Interviewer: The target is a transporter substrate-binding domain-containing protein from Micrococcales: MFVGACENEPWTAIGADGSVRGTEAGLIQKFAASIDATIRWEAAAMSDLVTMMKNNELDLVIGGLTDDTPWSDRISPTRPYQEAPDLDGSMKKMVIGVRPGENALQVSLERFLAEDAGEL

The starting design is a 66-residue minibinder: MAKRKRSPALLEEEEEMLREFMRYEIINKGTKYTTEQWVKLVYKNFYGSFSKEEIERQVLEFLAQQ

Structure prediction before any mutation:
Amino acid sequence: MFVGACENEPWTAIGADGSVRGTEAGLIQKFAASIDATIRWEAAAMSDLVTMMKNNELDLVIGGLTDDTPWSDRISPTRPYQEAPDLDGSMKKMVIGVRPGENALQVSLERFLAEDAGEL
Amino acid sequence: MAKRKRSPALLEEEEEMLREFMRYEIINKGTKYTTEQWVKLVYKNFYGSFSKEEIERQVLEFLAQQ
């Protein structure tokens, strides 16, 4: 399973060795384990990850995406799995990006997120 | 690992993505963020293709049009 990660603490943090940590990395690691999948990480800026997704090089993208993401015509956002405060004190709803057309993967991930983080 | 050189077509695509990104975010969020916060947000999304100085310049120019 190919997963793109863009640095955006606390959701994702990219180590100097290319390791991926943070809230969303932990969720994806648990999801991958639940389906016996191995993760292949790709750390890059979101614009580069979106281009890789267009070229079918990624299955998932993480990096603090929200349900109002400007990337929604290039990635398929999940249902929100969590709410968090934004910089202005308003609430934002956090999502995971899925490769468009991967409906079985998206359904499986959304079911996992609902069980692990609860329904919003 | 060999570095990929960016073609003129790839650079044009990245510039178009940047302009579309700024248009969407600024139209929808307006003055929600400070200028410094806008620069950080845009740079987080595009640092693979643009320097921080280029992002800062483009954000300032775009905001001045508002």

Where do they meet?

Designer: The site spans the target's Ala44 to Asp48, its loop residues from Asp68 to Arg74, and patches around Asn8 and Leu87. Every structure and outcome here is a prediction, with no affinity measurement behind it.

Interviewer: The first step changes the binder by p.Ala2Pro/p.Leu11Met/p.Lys32Asn/p.Tyr47Phe. What happens?

Designer: Ala2 and Leu11 have no steady contacts. Lys32 forms salt bridges with target Asp86 and Asp88, and Tyr47 hydrogen-bonds to the backbone of target Ala45. The variant ranks better and becomes the parent sequence, the base for further swaps. Asn32 makes a backbone hydrogen bond to target Asp88, while Phe47 lies against target Ala44 and Ala45. Those alanines may suit a nonpolar ring, though no swap is isolated.

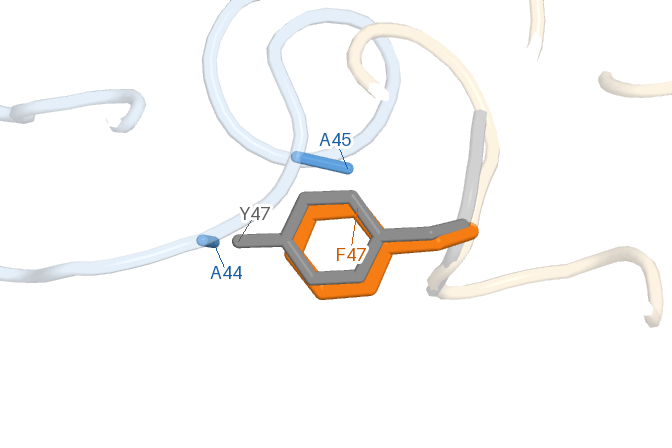
Binder p.Tyr47Phe beside target Ala44 and Ala45, with the old side chain gray, the new one orange and target residues blue. These views use one predicted model apiece and draw its polar contacts as dashes; only those that persist from model to model count as bonds in the text.

Interviewer: What about p.Tyr24Phe/p.Thr31Ile?

Designer: Tyr24 rests on target Asp68, Thr69 and Pro70, hydrogen-bonding to Asp68's backbone; Thr31 grazes target Asp86 and Asp88. This ranks far worse, and no reliable complex emerges. The lost tyrosine hydroxyl is a plausible cause, but so is a greasy isoleucine near acidic residues.

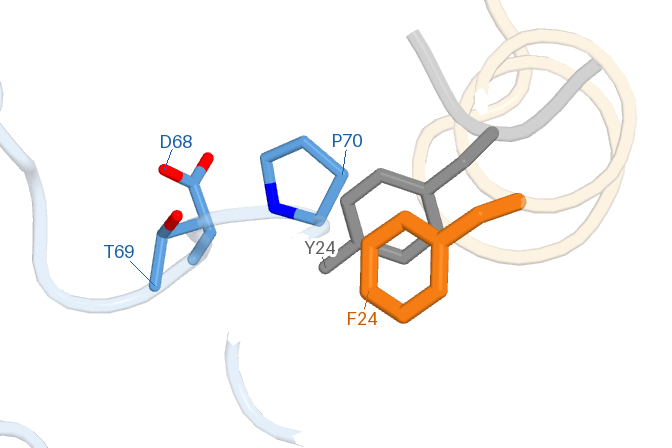
Binder p.Tyr24Phe with target Asp68, Thr69 and Pro70.

Interviewer: And p.Met1Arg/p.Arg4Phe/p.Tyr33Met?

Designer: Of these, only Tyr33 steadily engages the target, hydrogen-bonding to its Asp86 and leaning on Asp86 and Leu87. Predicted affinity decreases sharply, leaving the binder's placement uncertain. Methionine has neither ring nor hydroxyl, which may explain the loss.

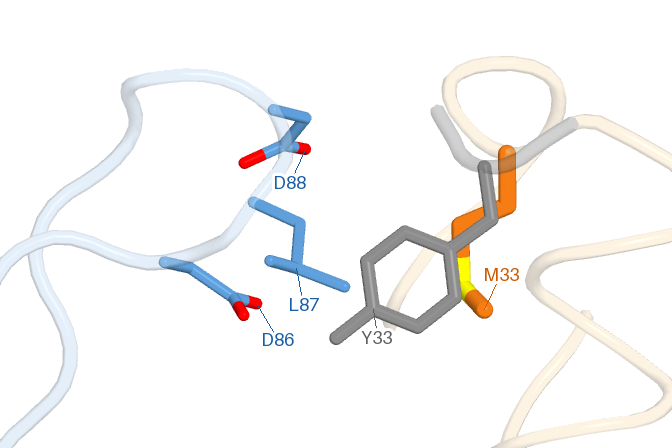
Binder p.Tyr33Met, laid onto the parent's pose, near target Asp86, Leu87 and Asp88.

Interviewer: How does p.Arg6His/p.Glu25Ile/p.Asn32Tyr/p.Gly48His fare?

Designer: Arg6 pairs with target Asp48, Glu25 touches target Pro70, Asn32 bonds to target Asp88, and Gly48 skims target Ala45 and Asp48. The set is computed to be strongly unfavorable. Without a trustworthy structure, a lost salt bridge and crowding at the former glycine are only guesses.

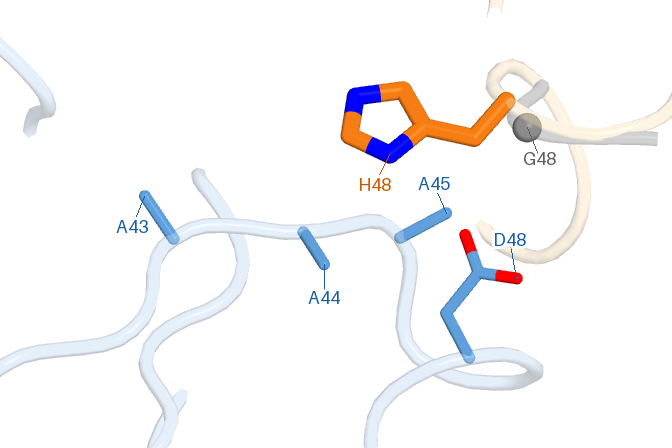
Binder p.Gly48His with target Ala43, Ala44, Ala45 and Asp48.

Interviewer: What of p.Lys29Ala/p.Asn32Lys/p.Phe47Arg/p.Leu60Asn?

Designer: Lys29 forms a salt bridge with target Asp68, Asn32 bonds to target Asp88, and Phe47 covers the target's alanine pair. Leu60 has no steady partner on the target. The variant is predicted to bind much more weakly and has no dependable pose. It may suffer from losing the bridge, putting charge on a nonpolar patch, or destabilizing the binder's third helix.

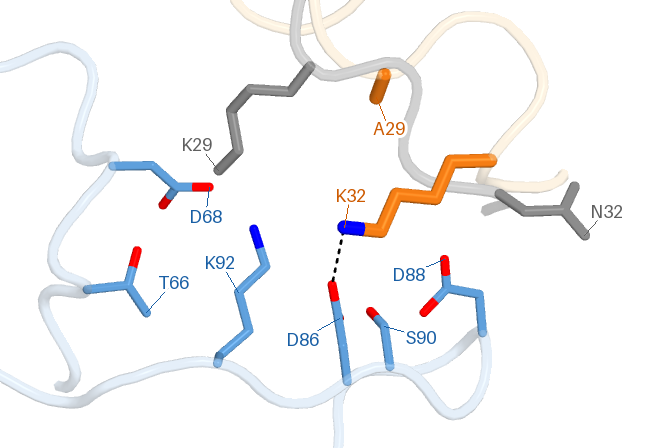
Binder p.Lys29Ala/p.Asn32Lys with target residues including Asp68, Asp86, Asp88 and Lys92.

Interviewer: What does p.Arg4Lys/p.Lys44Arg do?

Designer: Arg4 has no stable contact, while Lys44, in the second helix, hydrogen-bonds to target Asn8. Predicted affinity increases, and both swaps enter the parent sequence. Arg44 lies against target Cys6 and Asn8, and its backbone bonds to that of target Met46. Elsewhere, binder Tyr24 gains a bond to target Thr69's backbone, though binder Arg6 loses its salt bridge. Arginine's broad, flat tip may fit this target loop better, but its effect is not separated from that of Lys4.

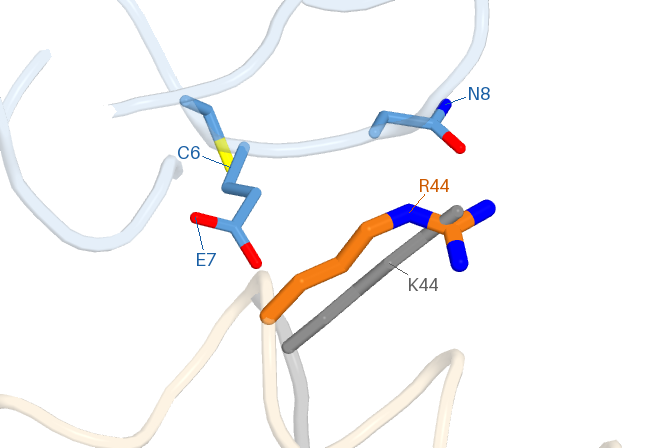
Binder p.Lys44Arg with target Cys6, Glu7 and Asn8.

Interviewer: And p.Tyr24Arg/p.Tyr33Phe?

Designer: Tyr24 bonds to the target backbone at Asp68 and Thr69, and Tyr33 to target Asp86. The pair ranks far worse. Arg24 bonds to target Pro70's backbone and forms a salt bridge with target Asp73, while Phe33 retains only target Leu87. The new bridge apparently cannot replace what the tyrosines provide.

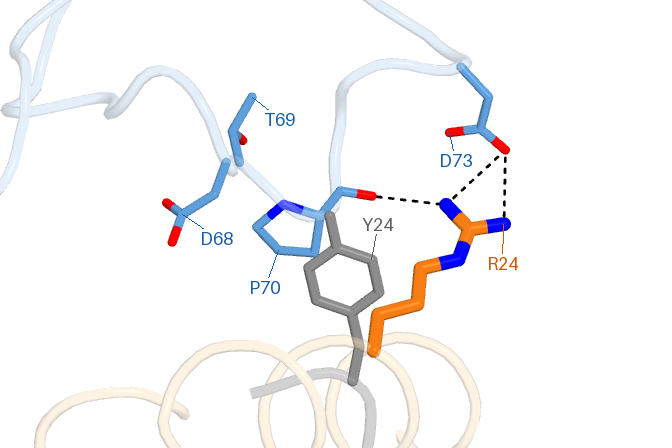
Binder p.Tyr24Arg with target Asp68, Thr69, Pro70 and Asp73.

Interviewer: Take p.Phe21His/p.Lys29Leu/p.Asn45Glu.

Designer: Phe21 sits on target Pro70 and Trp71, and Lys29 pairs with target Asp68. Asn45 nestles against target Met46 and Trp71, hydrogen-bonding to target Ser47 and Trp71. Predicted affinity decreases greatly, with no clear binding mode. A longer, charged glutamate may fit Asn45's niche poorly, although all three swaps alter contact residues.

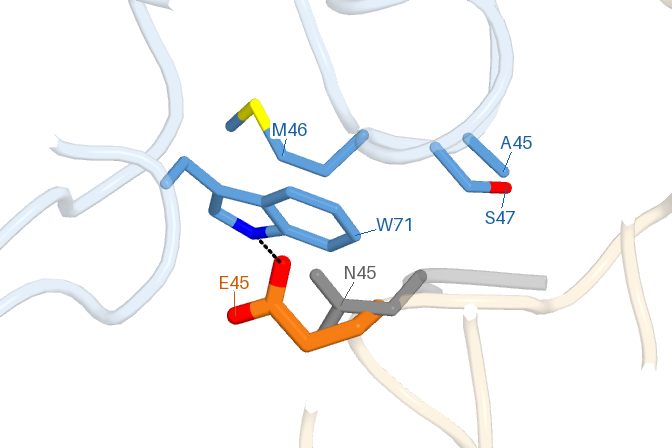
Binder p.Asn45Glu with target Ala45, Met46, Ser47 and Trp71.

Interviewer: What comes of p.Glu25Asn/p.Asn32Glu/p.Tyr33Asp/p.Arg44Leu?

Designer: Glu25 brushes target Pro70, Asn32 and Tyr33 hold the target's Asp86 to Asp88 stretch, and Arg44 meets target Cys6 and Asn8. This step is computed to be highly unfavorable, and the binder cannot be placed reliably. New carboxylates facing the target's aspartates could well be repelled.

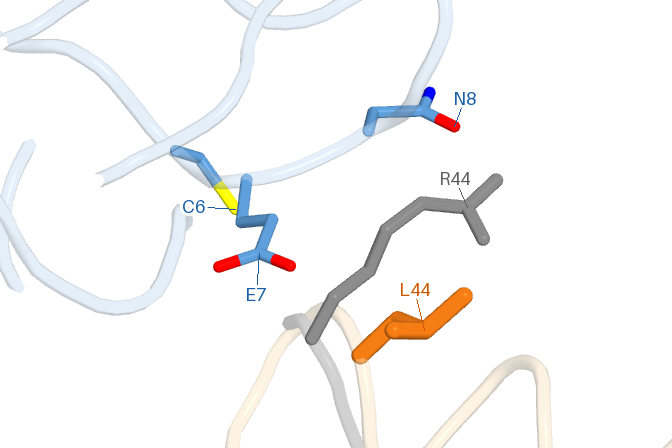
Binder p.Arg44Leu with target Cys6, Glu7 and Asn8.

Interviewer: And p.Met17Ala/p.Asn45Thr/p.Phe46Tyr/p.Ser49Asn?

Designer: Met17, Asn45 and Phe46 all press on target Trp71, while Ser49 only just reaches target Asp48. The result ranks far worse, its interface unresolved. Reshaping so much around the tryptophan probably spoils the fit.

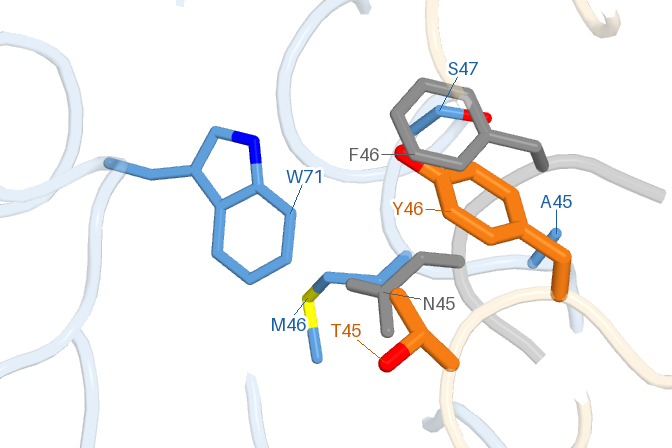
Binder p.Asn45Thr/p.Phe46Tyr with target Ala45, Met46, Ser47 and Trp71.

Interviewer: How about p.Glu25Met/p.Lys29Arg/p.Asn32Leu/p.Asn45Thr?

Designer: Glu25 grazes target Pro70, Lys29 pairs with target Asp68, Asn32 bonds to target Asp88, and Asn45 to target Ser47 and Trp71. The design is predicted to bind far more weakly, without a convincing pose. Thr45 recurs here, suggesting that its branched side chain cannot stand in for the amide, but it never appears alone.

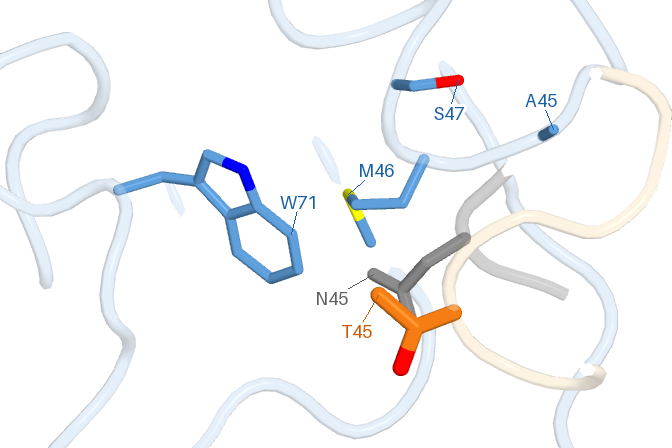
Binder p.Asn45Thr with target Ala45, Met46, Ser47 and Trp71.

Interviewer: What happens with p.Tyr24Met/p.Asn32Thr/p.Tyr33Phe/p.Asn45Ala?

Designer: Each original residue hydrogen-bonds to the target: Tyr24 to its Asp68 and Thr69, Asn32 to its Asp88, Tyr33 to its Asp86, and Asn45 to its Ser47 and Trp71. Predicted affinity decreases steeply, and the arrangement is uncertain. Stripping polar groups from several patches at once is the likely cost.

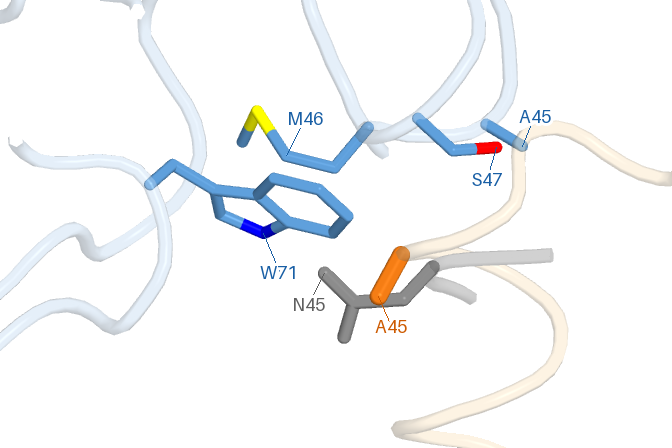
Binder p.Asn45Ala, laid onto the parent's pose, with target Ala45, Met46, Ser47 and Trp71.

Interviewer: And p.Met1His/p.Leu10Glu/p.Glu14Gln?

Designer: Met1 lightly brushes target Glu42 and Ala44; Leu10 and Glu14 lack steady contacts. This variant is predicted to bind more tightly and becomes the parent sequence. His1 hydrogen-bonds to target Glu7, and Gln14 to target Ser47. Binder Lys4 now touches target Asp48, and binder Arg6 regains its salt bridge there, although the bonds to the target's Thr69 and Met46 backbones disappear. A neutral amide may suit Asp48's neighborhood better than an acid, but the credit belongs to the set.

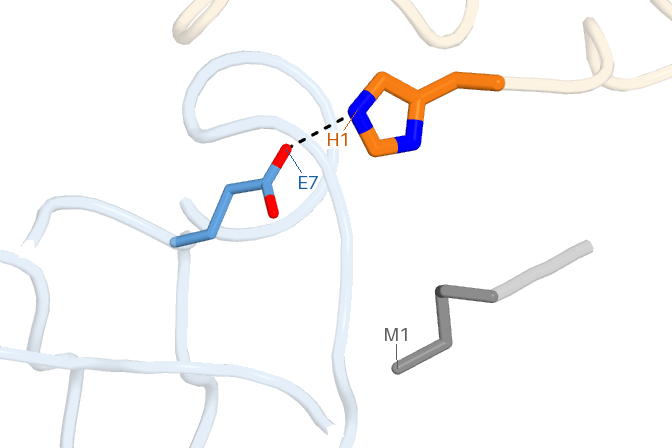
Binder p.Met1His near target Glu7, with the old binder laid onto the new pose.

Interviewer: What about p.Gln14Arg/p.Met22Ile/p.Glu25His/p.Gly48Leu?

Designer: Gln14 bonds to target Ser47, Met22 has no steady contact, Glu25 touches target Pro70, and Gly48 skims target Ala45 and Asp48. This ranks worse. Arg14 forms a salt bridge with target Asp48 and touches target Thr51, His25 stays on the proline, and Leu48 contacts target Ala44, Ala45 and Asp48. These additions may not repay the lost hydrogen bonds from binder positions 14 and 32.

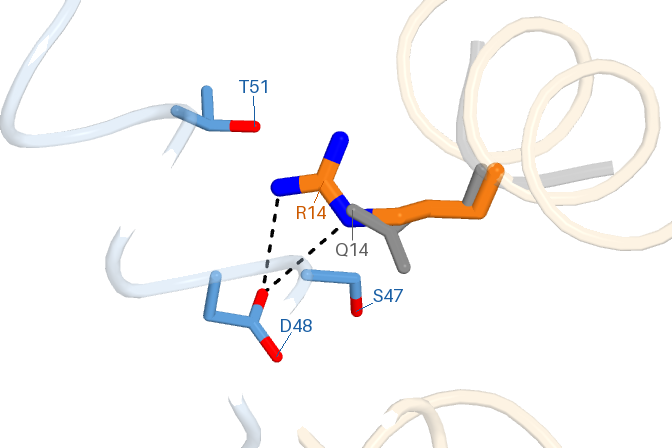
Binder p.Gln14Arg with target Ser47, Asp48 and Thr51.

Interviewer: How does p.Asn32Leu/p.Phe46Met compare?

Designer: Asn32 has its backbone bond to target Asp88, and Phe46 rests on target Ser47 and Trp71. The pair is computed to be very unfavorable. Leu32 touches the aspartate without bonding, and binder Met46 reaches the serine but misses the tryptophan. Either the lost hydrogen bond or the lost aromatic packing could be responsible.

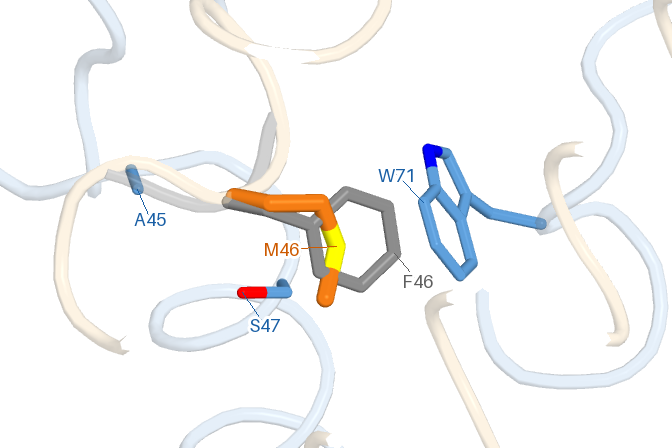
Binder p.Phe46Met with target Ala45, Ser47 and Trp71.

Interviewer: And p.Arg6Leu/p.Glu25Ile/p.Thr31Glu/p.Phe47Ile?

Designer: Arg6 pairs with target Asp48, Glu25 meets target Pro70, Thr31 grazes target Asp86, Asp88 and Lys92, and Phe47 covers target Ala44 and Ala45. The variant ranks far worse and yields no credible complex. Losing the bridge and the flat ring, or adding an acid near aspartates, might each contribute.

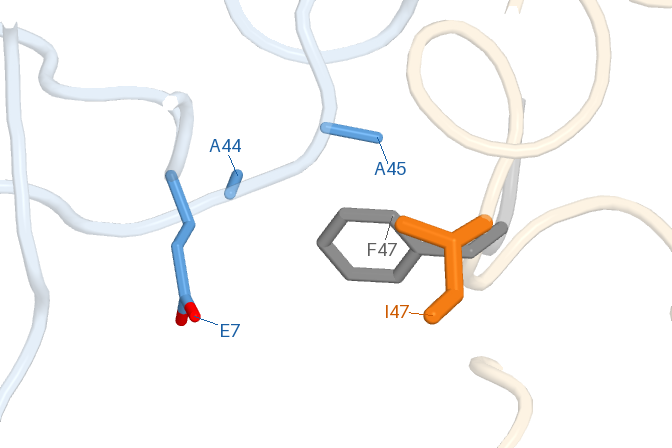
Binder p.Phe47Ile with target Glu7, Ala44 and Ala45.

Interviewer: What does p.Lys4Arg/p.Glu25Asp/p.Lys29Tyr/p.Arg44Asp do?

Designer: Lys4 touches target Asp48, Glu25 touches target Pro70, Lys29 grips target Asp68, and Arg44 lies on target Cys6 and Asn8. Predicted affinity decreases markedly. Arg4 gains a salt bridge to target Asp48 and Asp25 keeps the proline contact, but Tyr29 and Asp44 scarcely reach the target. Removing long, positive side chains from this acidic surface probably outweighs the gain.

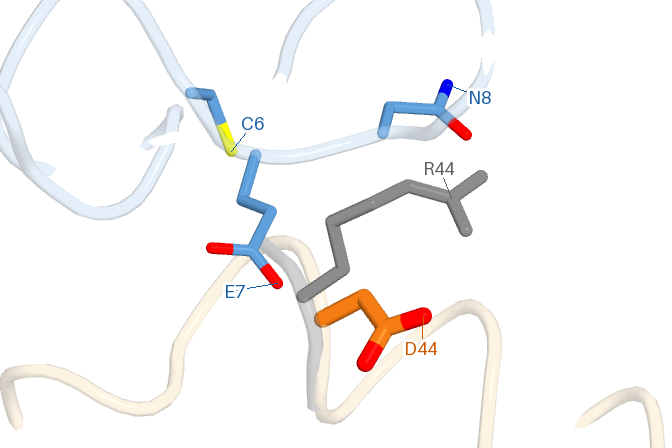
Binder p.Arg44Asp with target Cys6, Glu7 and Asn8.

Interviewer: Which design ranks best overall?

Designer: It carries p.Met1His/p.Ala2Pro/p.Arg4Lys/p.Leu10Glu/p.Leu11Met/p.Glu14Gln/p.Lys32Asn/p.Lys44Arg/p.Tyr47Phe and ranks far better than the start, with a confidently predicted interface. Its sequence is: HPKKKRSPAEMEEQEEMLREFMRYEIINKGTNYTTEQWVKLVYRNFFGSFSKEEIERQVLEFLAQQ

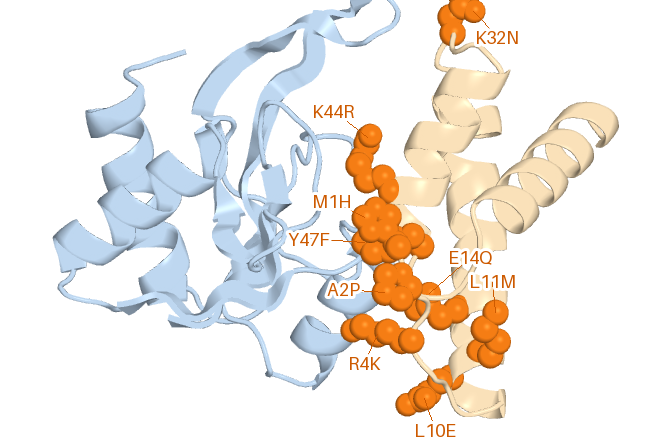
The whole final complex, with the target pale blue, the binder pale orange and side chains that differ from the start as orange spheres.

Interviewer: So what does this target want from a binder?

Designer: The predictions favor a nonpolar cluster of binder Met17, Phe21 and Phe46 around target Trp71, with Asn45's amide bonding beside it. They favor tyrosines at binder positions 24 and 33, which combine packing with hydrogen bonds to target Asp68's backbone and to target Asp86. Binder Lys29 supplies positive charge for target Asp68.

Around that core, the preferred binder has Phe47's nonpolar ring on the target's alanine pair, a long Arg44 against target Cys6 and Asn8, Arg6 near target Asp48, and polar His1, Gln14 and Asn32.

Variants that disturb the tryptophan cluster, replace either tyrosine, or put acids at binder positions 31 to 33 or 44 all rank far worse, so those changes look best avoided, and an extra salt bridge is no assurance of a gain. Because the swaps come in groups, each single-position preference remains an inference.